# Fitting a minibinder to an NlpC/P60 domain

The target is an NlpC/P60 domain-containing protein from the Terrabacteria group: MDYLKYFQNQKYELGKYDCWTFIQDVYKTERNITLPDVPVFNETNEGYLKSNIRHVQQSKPVRGSLVFVRTKEYNHVGYAISESEYMHKTSKTGVVISRIPKNAEFFEILS

The starting design is a 63-residue minibinder: DEEFLREQFKKDPELKRIFESGFKDFKENFGSDDEDEEALFRLYRRAFKRFLEAYLEEKRRRQ

Computed backbone of the complex, before any changes:
């Protein structure tokens, strides 16, 4: 995984360069998996993603897990790089590696 | 953070160019008129260091 390449991708624009489009790039590059476009990810509910993406829910993250985070205001997604950290893109920080939140959900994405 | 990055930049000057160019882009995309530029730099430097560590660990693992 070329982490410096991902770090250089710092533009943020909802619907064009956001948390979902970043993950689409990572899954295509690293796993050759094409994730579908979503209408507006931060308003797209978990049920929409589960209905349109082949997946297995996981109790714990592993490297390669999709990390799904629900907040009061929006939904967020990232890519697990270990059991404790995930790589994600946010409107406030750009591309960063952060500790996985306790209340996150995890999915193995199937091709 | 400063010492680690300084040593890495000596070993690979291209990393320094990437770091400096990236901070310019970071300010443009995530800075605001009200933000302290020094605080923005510290956040950026910390994030860059974490990615550089992950990058170096990945290279070592593939050897």

The site combines a target helix carrying Y3, L4, F7 and Q8, strand residues E85 and T93 to I97, and loop residues such as M1, Q10, R63 and K92. The binder meets it with helices 2 and 3.

Every structure and binding effect here is a computational prediction, not a measurement. Each round mutates the best binder so far, called the reference.

## Helix 3 and the target's N-terminal region

Round 1 tries F48V. Binder F48 rests against target L4 and F7. Is the variant a stronger or weaker binder than the reference?

Prediction: Much weaker. V48 still reaches target F7 but loses L4. Binder L15 and F19 pick up contacts with L4, apparently without making up for the missing ring.

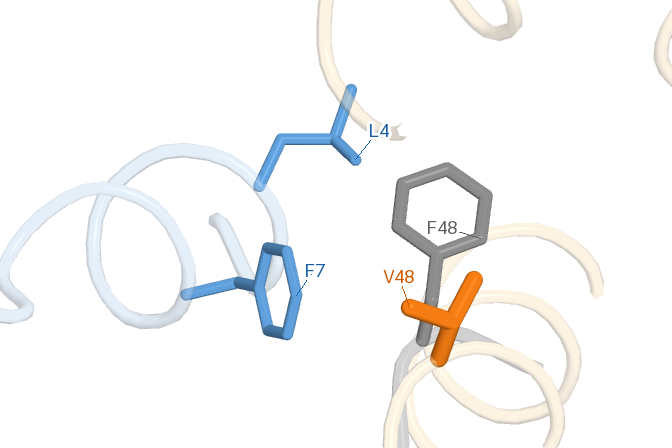
F48V beside target L4 and F7, with the old side chain gray, the new one orange and target residues blue. Here and below, any dashes link polar atoms that lie close in one sampled model; the text follows the consensus of the predictions, so the two can differ.

Round 2 tries A47F/E58L. Binder A47 touches target F7, while E58 touches target M1 and Y3, hydrogen-bonds to M1's backbone and forms a salt bridge with R63. Would this variant be preferred for engaging the target?

Prediction: No, the reference should bind far better. No reliable pose emerges. Lost polar bonds or crowding at position 47 could be responsible.

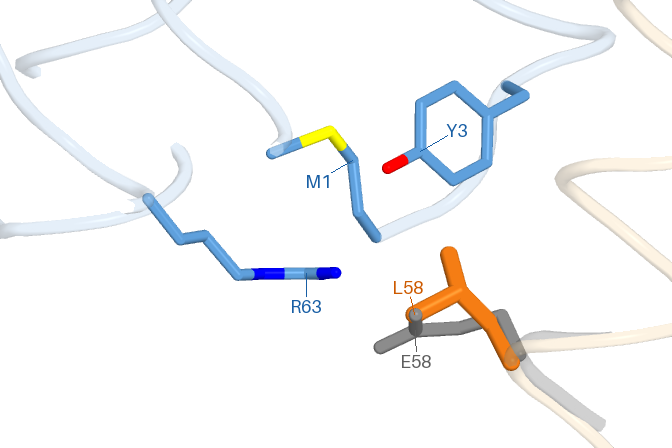
E58L overlaid on the earlier pose, near target M1, Y3 and R63.

Round 3 tries A54I/E58I. Binder A54 lies against target Y3, beside E58's links to M1 and R63. How does binding change?

Prediction: It erodes badly. The binder cannot be placed with confidence. Isoleucine cannot form glutamate's salt bridge, though the extra bulk at position 54 may also matter.

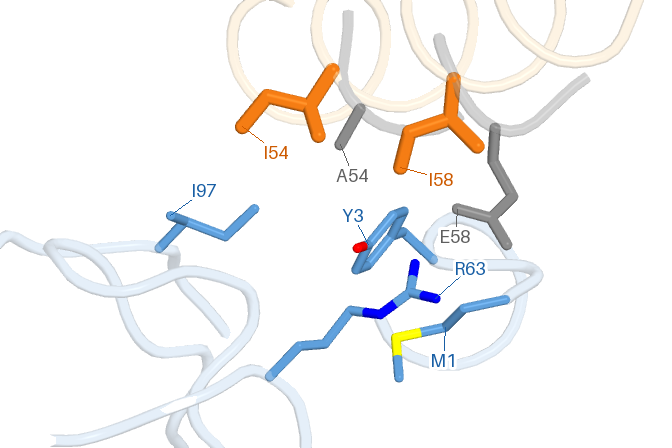
A54I/E58I with target M1, Y3, R63 and I97.

## Along helix 2

Round 4 tries K16Y, at a binder position with no consistent target contact. Is binding up, down or flat?

Prediction: Flat. Y16 finds no lasting partner either, which probably explains the tie. The reference stays.

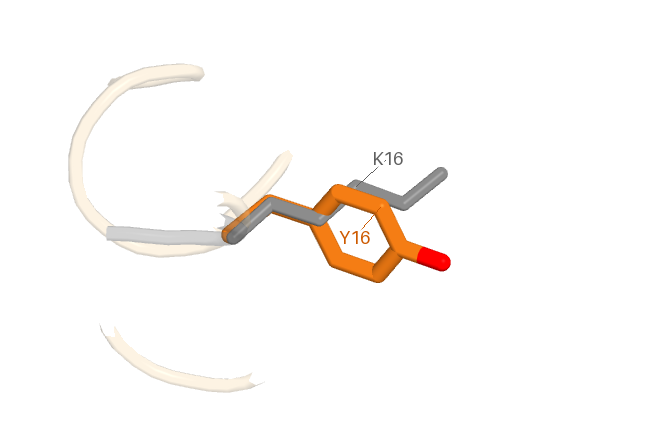
K16Y, with no target residue close enough to show.

Round 5 tries G22A. Binder G22 also lacks a regular partner on the target. Can I order this variant without worrying about losing binding?

Prediction: Yes, binding should improve, and G22A joins the reference. A22 touches target F7, and binder F26 and N29 reach target Q10, although F30 loses target T93. Alanine favors a helix more than glycine does, so it may steady helix 2 as well as adding a little packing.

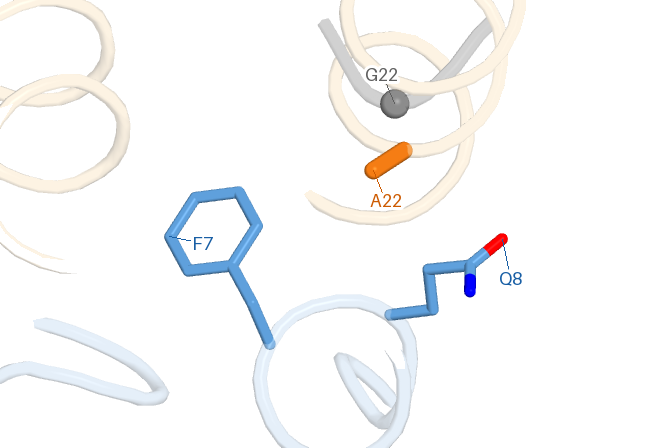
G22A beside target F7 and Q8.

## The middle of the interface

Round 6 tries F51E/L52M. Binder F51 sits among target Y3, F7, M87, V95, V96 and I97, while L52 only grazes target L4. Does this pair make the binder stickier?

Prediction: No, far less sticky, with no dependable pose. Burying a negative charge among hydrophobic side chains is the likely problem, but L52M's share cannot be separated out.

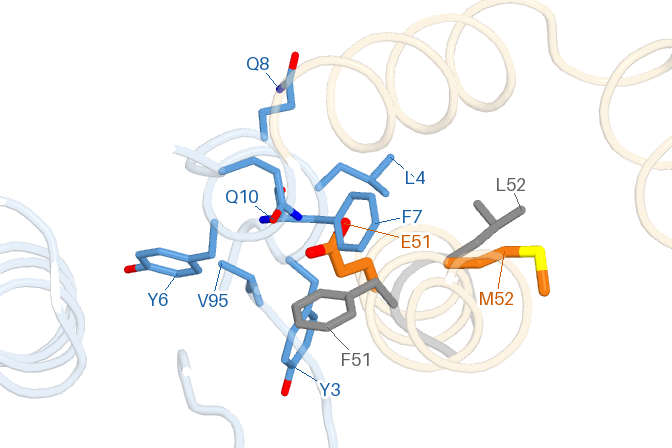
F51E/L52M overlaid on the earlier pose, with target Y3, L4, Y6, F7, Q8, Q10 and V95.

Round 7 tries A47I/F51I. Binder A47 touches target F7, and F51 spans the patch between the target's helix and strands. Is the variant stronger or weaker than the reference?

Prediction: Stronger, and both mutations carry forward. I47 contacts target F7, T93 and V96, while I51 contacts Y3, L4, F7 and I97. Binder F26 gains a backbone hydrogen bond to target Q10 and packing against T93, while A22 leaves target F7. The isoleucines may spread hydrophobic bulk more evenly, though neither can be credited alone.

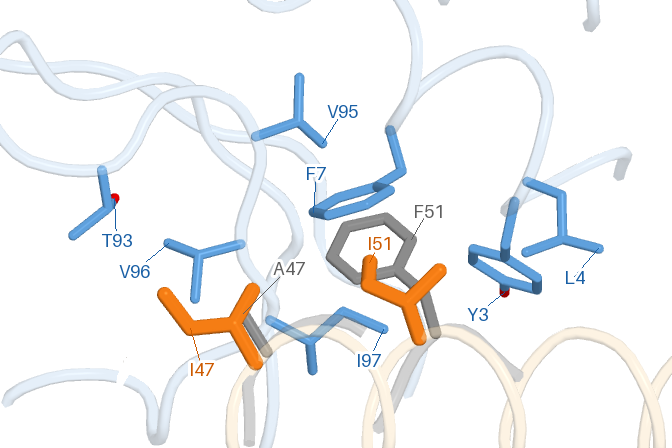
A47I/F51I with target Y3, L4, F7, T93, V95, V96 and I97.

## Around the target's S91 to I97 stretch

Round 8 tries F30Q/A54L. Binder F30 covers target Q10 and S91 through G94, and A54 touches target Y3. Would this variant be preferred over the reference?

Prediction: No, the reference should bind better. L54 adds target I81 and I97, but Q30 is left with a hydrogen bond to target K92's backbone. Losing the ring's broad contact may outweigh any benefit from leucine.

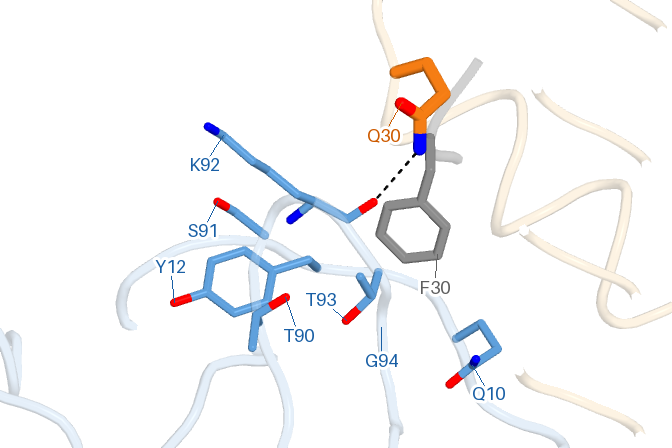
F30Q with target Q10, Y12 and T90 through G94.

Round 9 tries I47H/Y55K. Binder I47 meets target F7, T93 and V96, and Y55 leans on target L4. What does the pair do to binding?

Prediction: It erodes binding. H47 keeps only target V96, while K55 touches Y3 and L4. Binder A22 and E58 gain hydrogen bonds, but more polar side chains at 47 and 55 probably suit this greasy surface poorly. Either mutation could be responsible.

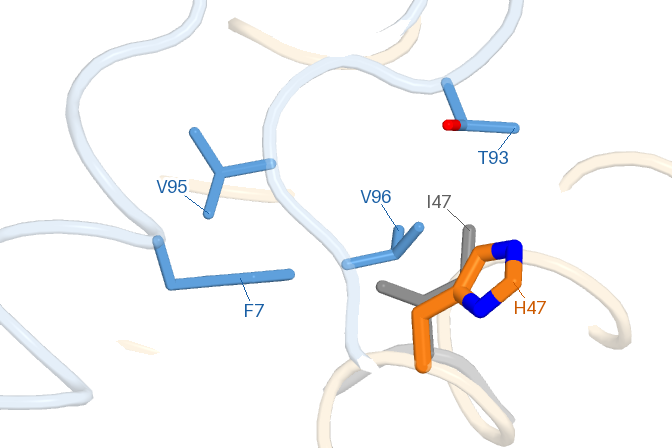
I47H beside target F7, T93, V95 and V96.

Round 10 tries F30Q alone, replacing the ring that lies across target Q10 and S91 through G94. Does binding go up, go down or stay flat?

Prediction: Down. Q30 again hydrogen-bonds to target K92's backbone, and binder F26 loses its bond to target Q10. F30Q is therefore costly even without A54L, suggesting that a polar link is a poor trade for broad packing here.

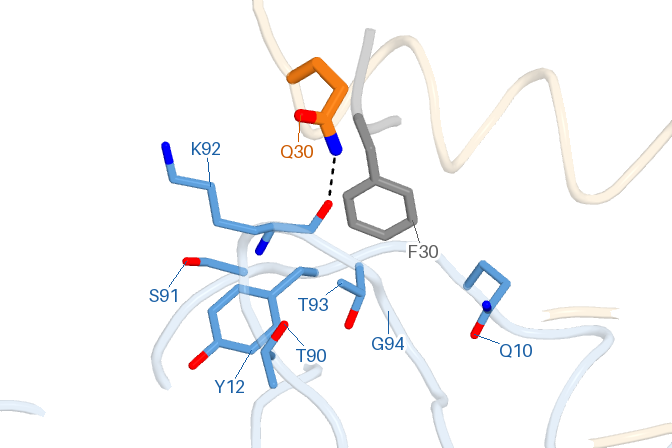
F30Q near target Q10, Y12 and T90 through G94.

Round 11 tries F9P/L43K. Neither binder F9, in helix 1, nor L43, in helix 3, stays in contact with the target. Can I order this pair and expect to keep binding?

Prediction: No, binding likely drops sharply. There is no trustworthy pose, so contacts cannot explain the result. Damage to the binder's fold is plausible, since proline disrupts helices and lysine substitutes poorly for a packed leucine.

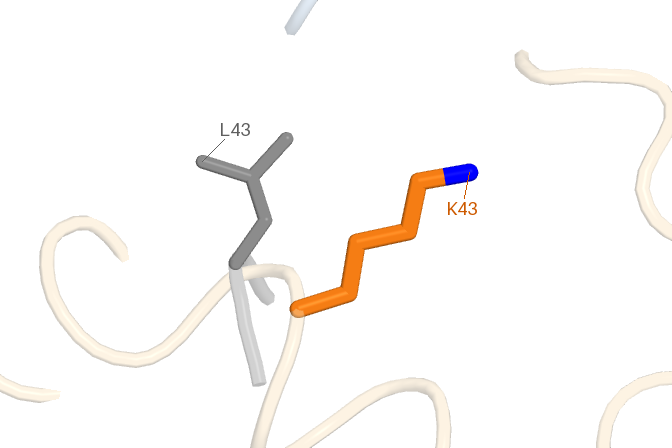
L43K overlaid on the earlier pose, with no target residue close enough to show.

Round 12 tries R50Y. Binder R50 forms a salt bridge with target E85 and rests against I97. Does tyrosine make the binder stickier?

Prediction: No, much less sticky. Y50 merely brushes target I97, and the salt bridge is gone. Arginine seems to fit because its long chain can pack while its charged tip reaches the acid.

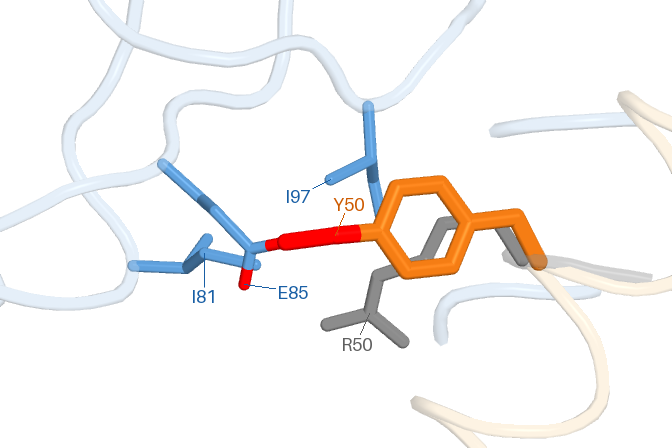
R50Y with target I81, E85 and I97.

Round 13 tries F30M, at the binder position covering target Q10 and S91 through G94. Is this a stronger or weaker binder?

Prediction: Weaker. M30 touches only target K92, and binder I47 and I51 lose target F7 and L4, respectively. With both methionine and glutamine falling short, the flat ring seems to matter beyond simple hydrophobicity.

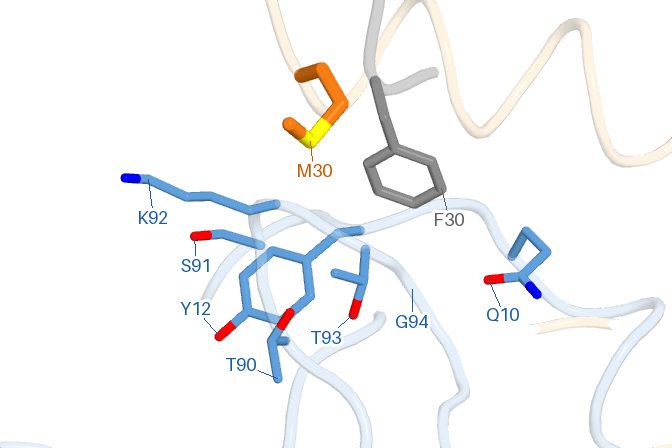
F30M with target Q10, Y12 and T90 through G94.

Round 14 tries F26Q. Binder F26 sits against target T93 and makes a backbone hydrogen bond to Q10. Would the variant be the better choice for engaging the target?

Prediction: No, the reference is expected to bind better. Q26 hydrogen-bonds to target Q10 and T93's backbone, but binder F30 loses target Q10, T93 and G94. F26 may help hold its neighboring ring in place.

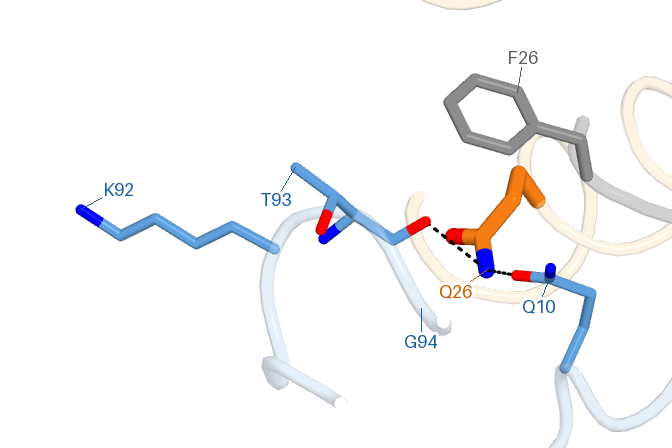
F26Q beside target Q10, K92, T93 and G94.

## The target's loops at M1, Q10 and R63

Round 15 tries E58L alone. Binder E58 bonds to target M1's backbone, touches Y3 and pairs with R63. Briefly, how does binding change?

Prediction: It erodes severely. The pose shifts, leaving L58 against target E30, R63 and Y79, and binder Y44 loses target F7. Glutamate's polar bonds probably keep helix 3 aligned, and this mutation alone could account for round 2.

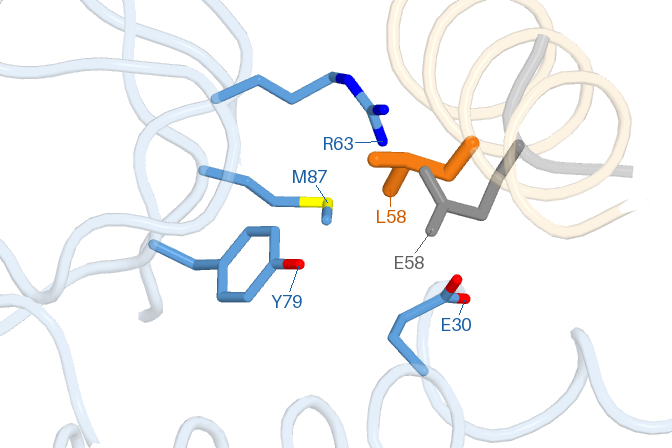
E58L with target E30, R63, Y79 and M87, the old binder overlaid on the new pose.

Round 16 tries D25A. Binder D25 only skims target Q10. Is binding up, down or flat?

Prediction: Down. A25 settles against target Q10 and binder Y44 hydrogen-bonds to it, so the local contacts do not explain the drop. The cost may lie elsewhere: F26 loses its bond to target Q10, I47 loses F7, and I51 loses L4.

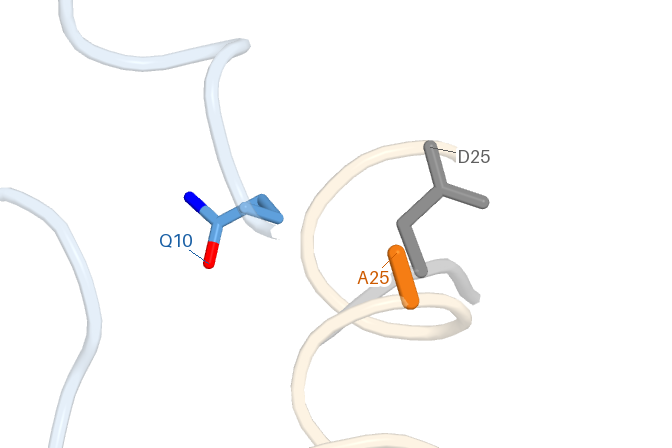
D25A beside target Q10.

Round 17 tries A54G/E58M. Binder A54 touches target Y3, and E58 engages target M1, Y3 and R63. Can I order this variant without risking binding?

Prediction: No, binding likely drops. G54 hardly reaches target Y3, and M58 retains only packing against M1. Missing polar bonds fit the other results at position 58, though glycine may also loosen the helix.

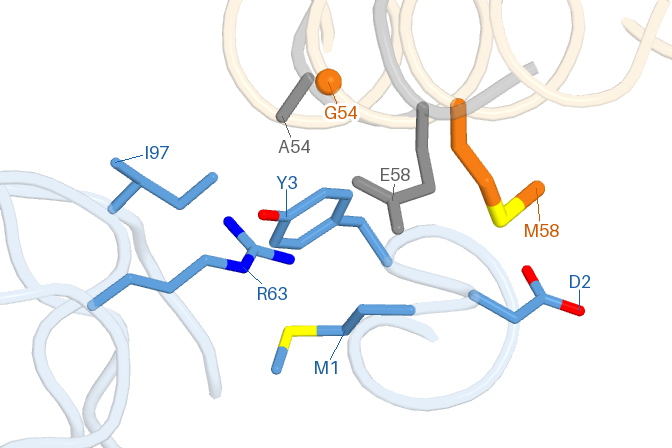
A54G/E58M with target M1, D2, Y3, R63 and I97.

## What this target wants from a binder

The best design carries G22A/A47I/F51I and is predicted to bind far better than the start, with a confidently modelled interface: DEEFLREQFKKDPELKRIFESAFKDFKENFGSDDEDEEALFRLYRRIFKRILEAYLEEKRRRQ

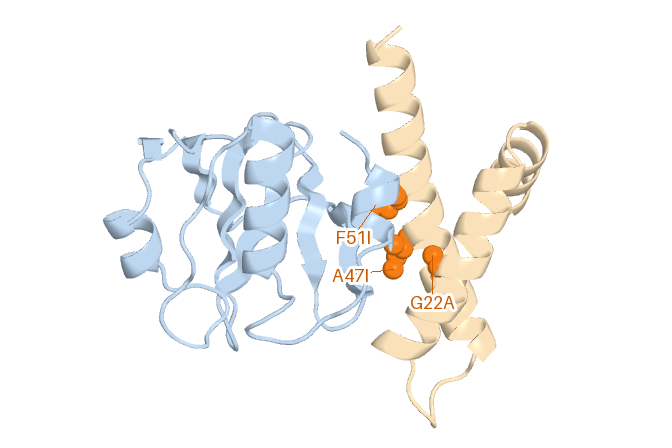
The final complex, with the target pale blue, the binder pale orange and the side chains changed by G22A/A47I/F51I as orange spheres.

The predictions favor a hydrophobic center on binder helix 3. Isoleucines at 47 and 51, tested as a pair, and the large ring of F48 cover target Y3, L4, F7, V96 and I97, flanked by binder Y44, A54 and Y55. Around that center they favor matched charges: binder R50 for target E85, and binder E58 for target R63 and M1's backbone.

On binder helix 2, they favor aromatic rings at 26 and 30 against target Q10 and the S91 to G94 stretch, alanine over glycine at 22, and aspartate over alanine at 25.

They argue against putting polar side chains into the center, removing either salt bridge, or trading ring packing for hydrogen bonds. Even away from the interface, they advise caution with prolines and with charges that could disturb the binder's own fold.